Refining a nanobody against the CRISPR protein Csm2

A phenylalanine flanked by a lysine and a tyrosine marks one edge of a largely helical site on the CRISPR system Cms protein Csm2 from Eubacteriales. Our binder is a 122-residue nanobody directed at this site. All structures and binding outcomes here are computer predictions, not measurements.

Target sequence: MKLTEENYVEIAEQVIKKLHEEKNQKGQPIGIVTTSKIRNLLSMTANIYNDVVNTKSEHLSNEVIGRINYLKLRFVYEAGREQKVKRLVETAQILQCLDAIKGSRSQYILFSRYMEALVAYRKFYEKDE

Starting nanobody: QVQLVESGGGSVQPGESLRLSCQASGRLSRFLHMAWYRQAPGKQRELVARILFTGGTEYGDSAWGRFTISRDNTRNTVYLQMTSLNVEDTAVYYCNGLFLRRGSKKPSESYWGRGTQVTVSS

A model of the two together, with the target as the first chain:
């Protein structure tokens, strides 16, 4: 999925609203991963974000691209460990968004802002615990 | 209605410091990000600093190493600490915020304050 300046906020809310409304096979609410967990996932993007915003080139360095590829692996791992993380990663199409970056500075910044919007809307729709 | 109100501008000598404040009429948690921009006479408005919902920061070239953006959620206020000011920092400084709405066809909207003047002269 390719994020744009015009769509990423709306997409983030649609994702959270869908997760908020989904129920399991027994008709029980699934719920959204906690704010603490989603912030932990976001923190993995923040370290790269700080380096990216300080770069002037639209083409990211091979080192940064490698860190983005490792970030994708981290999301796969976390999704495998916890079902609510898997639901978030799949519904938000996080892996597809990461693949769409293709070494673009502007696309990584946009992905980071999308992750921020997911956290914000998660807080709007559900309280922790 | 969302409102952003800047304060803390004024006249200072080169090398001095100022702290700008931006008071939001609503909770800062409703903004995806907050930012400071500036506009000098005859120049285009430029980004000075941005702070994200989760605390990440971005700085424009003119501010790097000298200015610090921060936020206080309990006071609904964003700050710009400016140090080592020089004549080229003379401008009107604007607070900006991207406000998020829930369940709206227009899920976000950008708001601007009226600005506060900063003048650096010897």
């Amino acid at each position: 999925m390719k994020l744009t300046e015009e769509n990423y906020v709306e997409i983030a809310e649609q994702v959270i609203k869908k997760l908020h409304e989904e129920k399991n096979q027994k008709g029980q609410p699934i719920g959204i991963v906690t704010t603490s967990k989603i912030r932990n996932l976001l923190s993995m993007t923040a370290n790269i974000y700080n380096d990216v915003v300080n770069t002037k080139s639209e083409h990211l360095s091979n080192e940064v691209i490698g860190r983005i590829n490792y970030l994708k692996l981290r999301f796969v791992y976390e999704a495998g460990r916890e079902q609510k993380v898997k639901r978030l990663v799949e519904t938000a199409q996080i892996l597809q968004c990461l693949d769409a970056i293709k070494g673009s500075r502007s696309q990584y910044i946009l992905f980071s802002r999308y992750m921020e919007a997911l956290v914000a809307y998660r807080k709007f729709y559900e309280k922790d615990e | 209605q969302v409102q952003l109100v800047e304060s803390g501008g004024g006249s200072v000598q080169p090398g001095e410091s100022l702290r700008l404040s931006c008071q939001a009429s609503g909770r800062l948690s409703r903004f995806l990000h907050m930012a400071w921009y500036r506009q000098a006479p005859g120049k285009q408005r430029e980004l000075v600093a941005r702070i994200l919902f989760t605390g990440g920061t971005e700085y424009g070239d003119s501010a790097w190493g000298r200015f610090t953006i921060s936020r206080d959620n309990t006071r609904n206020t964003v700050y710009l600490q400016m140090t080592s000011l020089n004549v080229e920092d003379t401008a009107v400084y604007y607070c900006n915020g991207l406000f998020l709405r829930r369940g709206s066809k227009k899920p976000s909207e950008s708001y601007w304050g009226r600005g506060t003047q900063v003048t650096v002269s010897s």

Residues are numbered sequentially along each chain, not by an antibody convention. In the starting model, the nanobody's CDR1 reaches target F124 through R30 and target Y8, E116 and A117 through L32. CDR2 lies against target Y49, E116, V119 and A120, while CDR3 covers target V9, E10, E13, Y121, F124 and Y125. Each round alters the parent sequence, meaning the best design so far.

Round 1 makes the change R102N, which presumably leaves the binder inferior to the parent sequence. In CDR3, the arginine hydrogen-bonds to the backbone of target F124 and rests against F124 and Y125. The shorter asparagine still touches both rings but loses the bond, which may be the cost in this setting. The change is dropped.

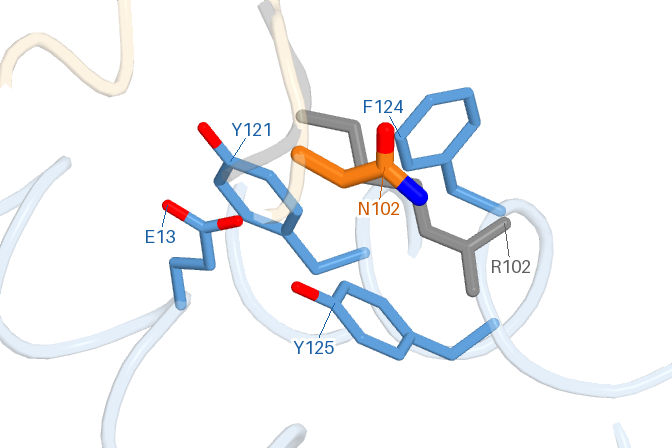
R102N near target E13, Y121, F124 and Y125, with the old side chain in gray, the new one in orange and target residues in blue. Throughout, dashed lines are the polar contacts of just the one model drawn; the discussion ignores those that don't recur across predictions.

Round 2 tests H33Y, which is predicted to be highly beneficial for binding. This CDR1 position only grazes target Y8, whether it holds histidine or tyrosine, so the direct contacts do not explain the gain. The larger ring might support the neighboring loops, but that is conjecture. H33Y joins the parent sequence.

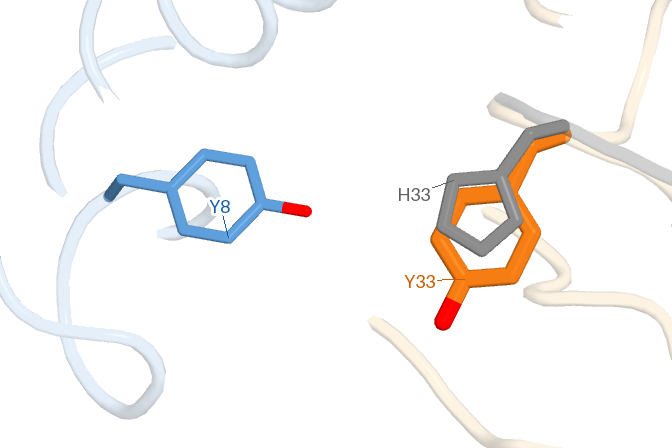
H33Y beside target Y8.

Round 3 combines T57Y/R101N, and predicted affinity falls far below that of the parent sequence. In CDR2, T57 has no lasting contact with the target, and the tyrosine merely brushes target Y49. In CDR3, position 101 keeps its hydrogen bond to target Y121, which uses the binder's main chain. The losses appear elsewhere, as binder L52 leaves target Y49 and binder F53 leaves target V119. This suggests that CDR2 shifts, though either change could be responsible. Neither is kept.

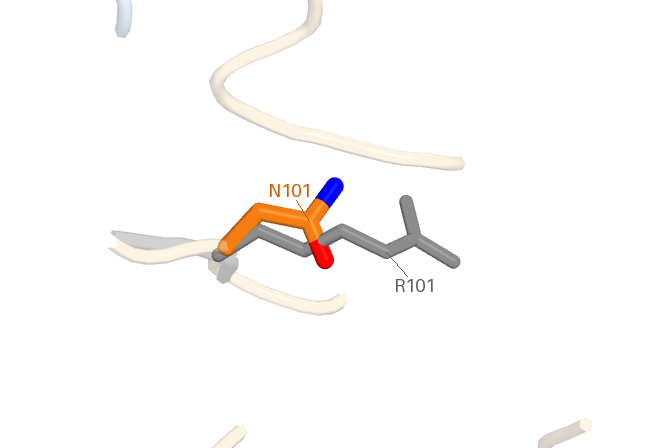
R101N, with no target residue near enough to be drawn.

Round 4 introduces L32N/E58L, a pair that strongly disfavors binding in the model. In the parent, L32 of CDR1 nestles against target Y8, E116 and A117, while E58 of CDR2 hydrogen-bonds to target Y49 and touches V53. The variant cannot be placed reliably on the target. Asparagine puts a polar amide where a hydrocarbon fitted, and leucine cannot form the glutamate's hydrogen bond. Either could be damaging, and both are discarded.

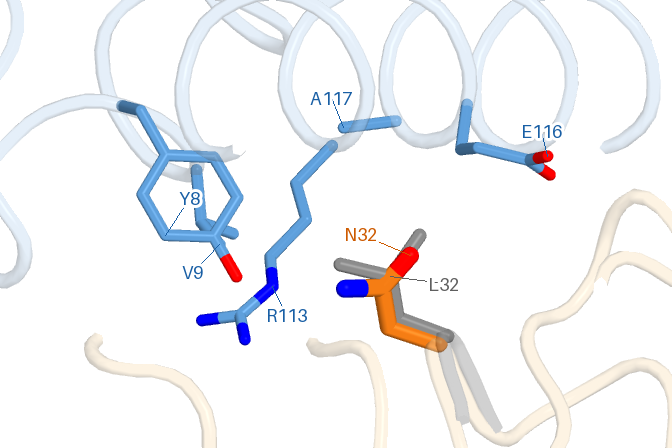
L32N laid onto the earlier design's pose, near target Y8, V9, R113, E116 and A117.

In round 5, P107S produces no net change in predicted binding. The CDR3 proline lies against target V9 and E10, and its backbone hydrogen-bonds to target Y121. Serine preserves these interactions and also touches and hydrogen-bonds to target E13. Elsewhere, the backbone of binder G103 gains a bond to target Y125, while binder E58 loses its bond to target Y49. Gains and losses may cancel, and the proline ring itself appears dispensable. The parent sequence retains P107.

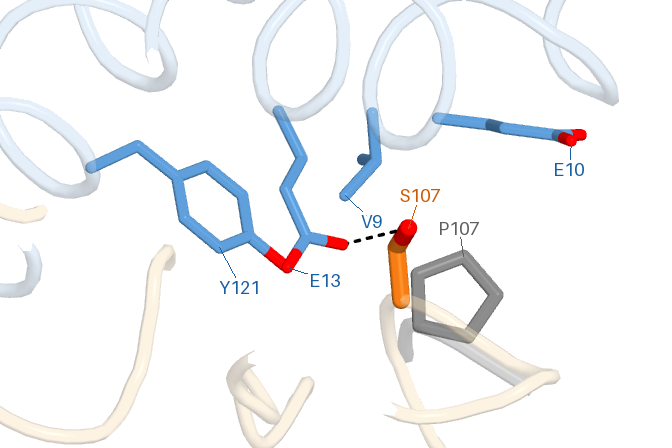
P107S among target V9, E10, E13 and Y121.

In round 6, L100P is expected to render the binder far less sticky toward the target. The CDR3 leucine sits among target V9, Y121 and F124, a hydrophobic cluster well suited to its branched side chain. With proline, no dependable model of the complex emerges. Proline has less reach and also constrains the backbone, so it probably spoils the packing, the loop's shape or both. L100 stays.

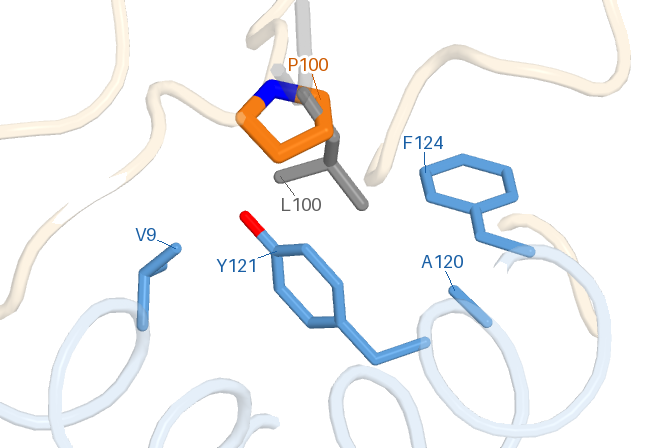
L100P laid onto the earlier design's pose, near target V9, A120, Y121 and F124.

Round 7 pairs R102H/P107Y, presumably making the binder far inferior to the parent sequence. Histidine at 102 lies against target F124 and Y125 but lacks the arginine's bond to the F124 backbone. Tyrosine at 107 keeps the main-chain bond to target Y121, yet moves off V9 to lie along E10, E13 and Q14. Binder S108 also loses target V9, and binder L52 loses target Y49. The bulky tyrosine may displace CDR3, although its effect cannot be separated from that of the histidine. The pair is set aside.

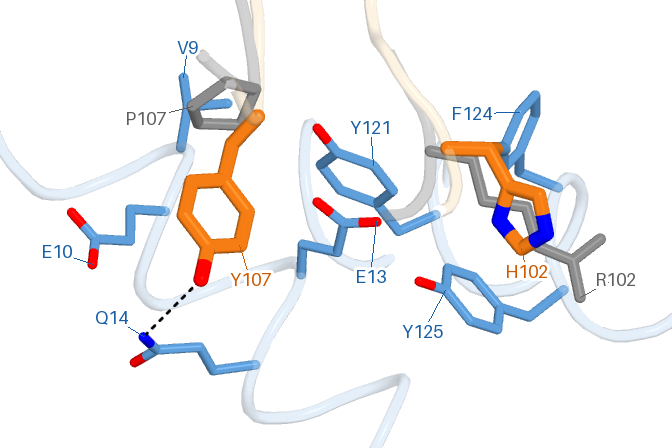
R102H/P107Y with target V9, E10, E13, Q14, Y121, F124 and Y125.

Round 8 brings S29K/L98R, which is computed to be severely detrimental to binding. In CDR1, S29 just reaches target F124, whereas the lysine finds no stable partner. In CDR3, L98 skims target Y8 and V9, and the arginine settles against V9. Binder S108 gains a hydrogen bond to target Y121, but CDR1 loosens: R30 loses target F124, and L32 loses target Y8 and E116. One or both of these long, positive side chains may disturb how CDR1 sits. Neither is carried forward.

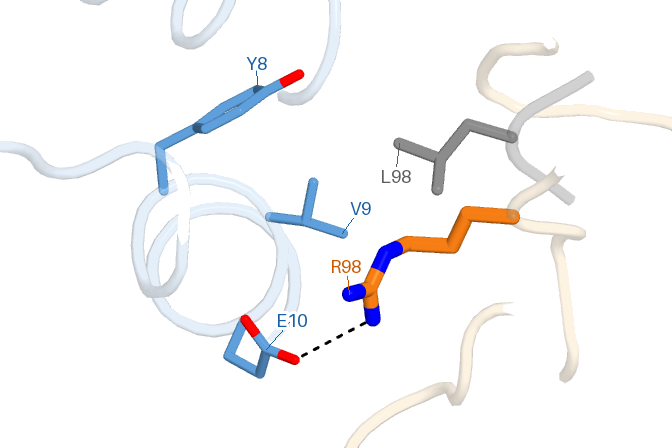
L98R near target Y8, V9 and E10.

Round 9 tries P107W, and modelled affinity is greatly diminished relative to the parent sequence. Tryptophan gives up proline's contacts with target V9 and E10 and the backbone bond to Y121. It lies instead against target E13, K17, Y121 and Y125. Its backbone bonds to E13, while binder G103 loses its own bond to that residue and binder R102 gains contact with target F124. Taken with the serine and tyrosine variants, this suggests that a small residue lets the loop sit against V9, whereas a large ring forces it to rearrange. Proline remains.

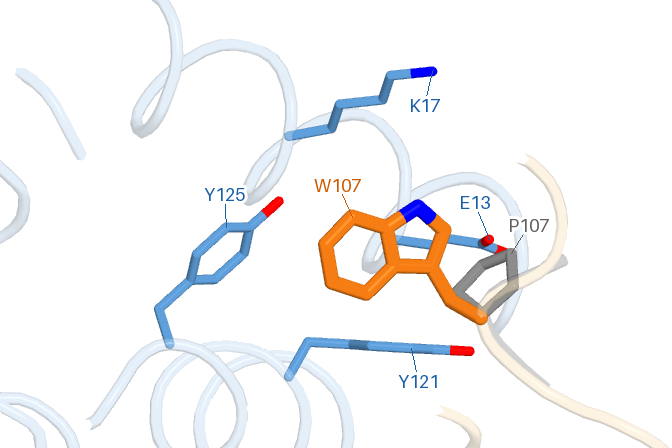
P107W near target E13, K17, Y121 and Y125, with the old binder laid onto the new pose.

In round 10, S108I, also in CDR3, heavily disfavors predicted binding. The serine rests against target V9, and isoleucine might seem a natural partner for a valine. The variant, however, yields no trustworthy binding geometry. A bulkier side chain, branched close to the backbone, may not suit this part of the loop. The change is rejected.

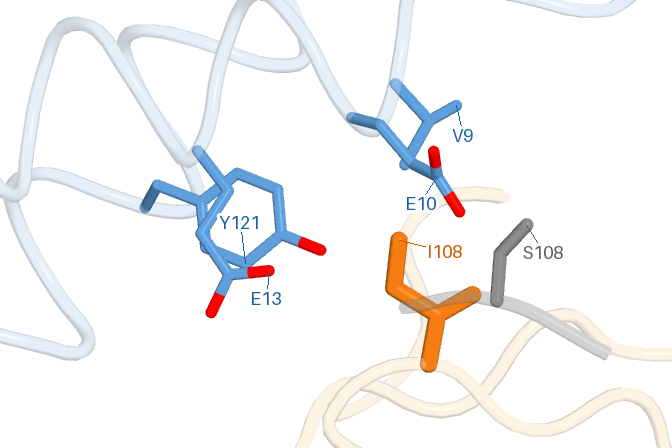
S108I near target V9, E10, E13 and Y121.

Round 11 introduces L52Y/T54S into CDR2, producing a gain in predicted binding. Leucine at 52 touches target Y49 and E116. Tyrosine keeps those contacts, extends to target R113, and hydrogen-bonds to both Y49 and R113. A ring tipped with a hydroxyl suits this mixture of aromatic and charged neighbors. Serine at 54 gives up threonine's packing against target L42, E116 and V119, but preserves the backbone and side-chain hydrogen bonds to E116. The tyrosine is the likelier source of the gain, though this round cannot prove it. Both changes enter the parent sequence.

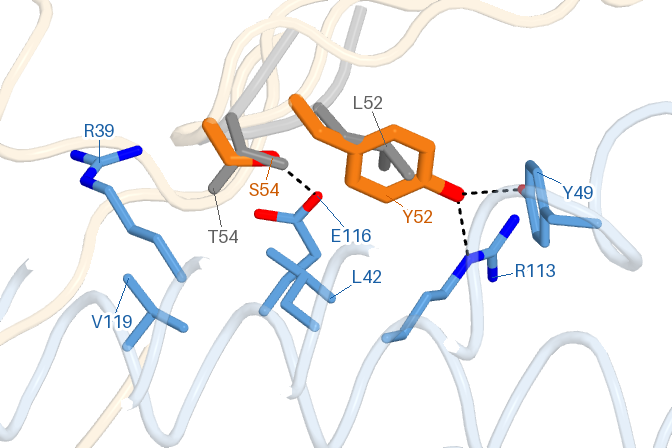
L52Y/T54S with target R39, L42, Y49, R113, E116 and V119.

In round 12, L98F leaves the binder no more or less sticky in the prediction. Where the CDR3 leucine lightly touches target Y8 and V9, phenylalanine makes fuller contact with V9. The position seems to accept a larger hydrophobic residue without profiting from it. The parent sequence keeps L98.

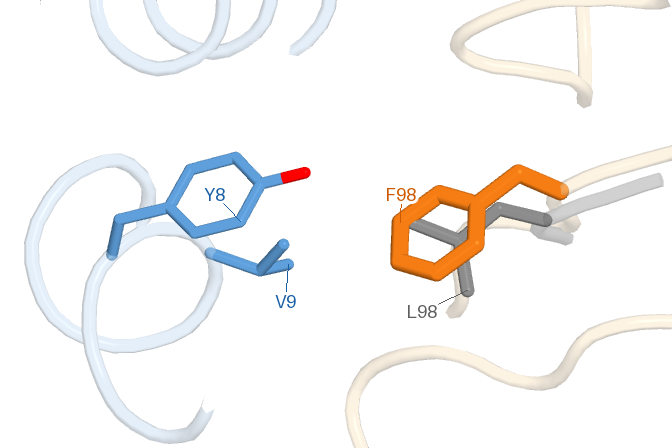
L98F beside target Y8 and V9.

Round 13 returns to R102N, which now presumably makes the binder superior to the parent sequence. As in round 1, the bond to the backbone of target F124 disappears and contact with Y125 persists. This time, however, binder F53 gains contact with target F124. The parent has acquired H33Y/L52Y/T54S in the interim, and in that setting the smaller residue may let CDR2 close on the target's ring. The value of a change can evidently depend on the sequence around it. R102N is adopted.

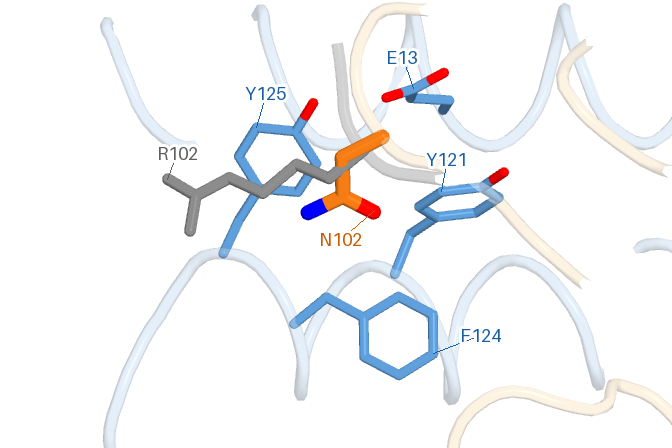
R102N with target E13, Y121, F124 and Y125.

Round 14 repeats S108I in the updated parent, where it is predicted to be highly detrimental. This time the complex can be modelled, and isoleucine touches target V9 just as serine does. The contacts do not account for the loss, but two poor results in different backgrounds are consistent with the loop needing a small or polar residue here. S108 stays.

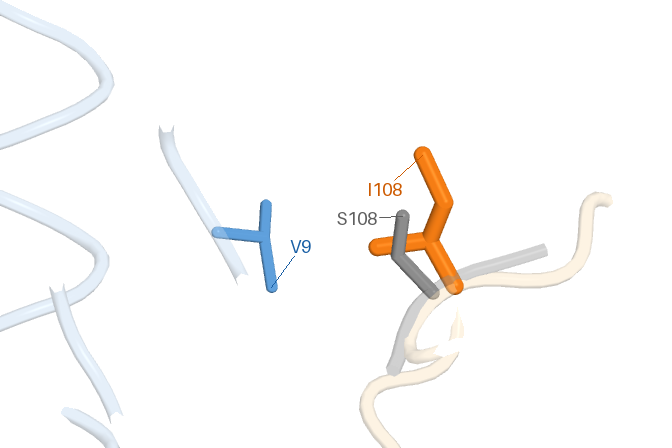
S108I beside target V9.

Round 15 makes the reversion Y52L, and computed affinity drops below that of the parent sequence. Leucine still lies against target Y49 and E116, but it loses the packing against R113 and the hydrogen bonds to Y49 and R113. Because binder S54 remains in place, this comparison isolates the tyrosine and supports the interpretation of round 11. Y52 is retained.

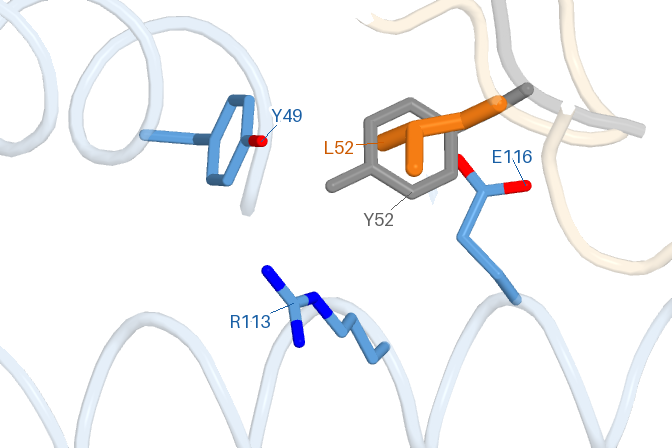
Y52L with target Y49, R113 and E116.

Round 16 combines E58L/G103K, which strongly disfavors binding in the model. In the parent, E58 of CDR2 hydrogen-bonds to target Y49 and lies against Y49 and V53, while the backbone of G103 in CDR3 bonds to target E13. No credible placement is found for the variant. Leucine removes a hydrogen-bonding group, and lysine, despite the nearby negative charge of E13, may restrict a turn that needs glycine's flexibility. E58L also features in round 4, which makes it suspect, but it is never tested alone. Neither change is kept.

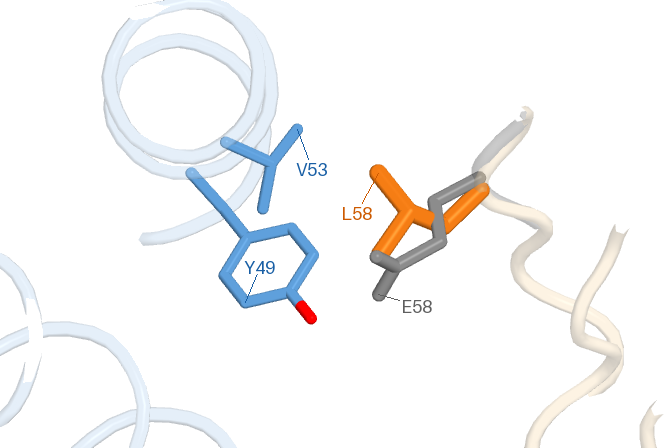
E58L laid onto the earlier design's pose, near target Y49 and V53.

The best design overall comes from round 13 and carries H33Y/L52Y/T54S/R102N. It is predicted to bind far better than the starting nanobody, and its interface is modelled with confidence. In this complex, binder Y33 joins Y52 against target R113, and binder F53 spans target V119, A120, K123 and F124.

Final nanobody: QVQLVESGGGSVQPGESLRLSCQASGRLSRFLYMAWYRQAPGKQRELVARIYFSGGTEYGDSAWGRFTISRDNTRNTVYLQMTSLNVEDTAVYYCNGLFLRNGSKKPSESYWGRGTQVTVSS

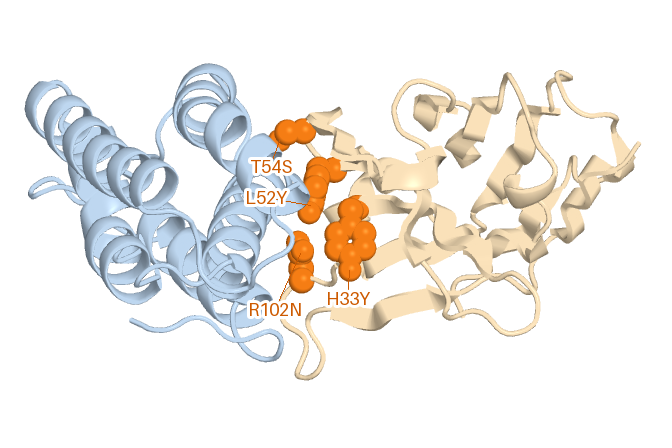
The whole final complex, with the target in pale blue, the binder in pale orange and the side chains that differ from the start as orange spheres.

For this target, the predictions favor hydrophobic packing bordered by hydrogen bonds. Leucine at binder position 100 fills the space among target V9, Y121 and F124, supported by F53 over the V119 to F124 stretch and L32 against Y8 and A117. Around target Y49 and R113, tyrosine is favored at binder positions 33 and 52. The best design also keeps a small hydroxyl residue at 54 for target E116, glutamate at 58 for target Y49, and a salt bridge from framework D61 to target K56.

In CDR3, the predictions favor compact residues that preserve the main-chain bonds to target E13 and Y121: glycine at 103, proline or serine at 107, and serine at 108. Asparagine at 102 is favored only with the other adopted changes present. They argue against proline at 100, large aromatic rings at 107 and isoleucine at 108. A polar residue at 32, leucine at 58, tyrosine at 57, asparagine at 101 and added positive charge at 29, 98 or 103 also call for caution, although the evidence against them comes only from paired changes.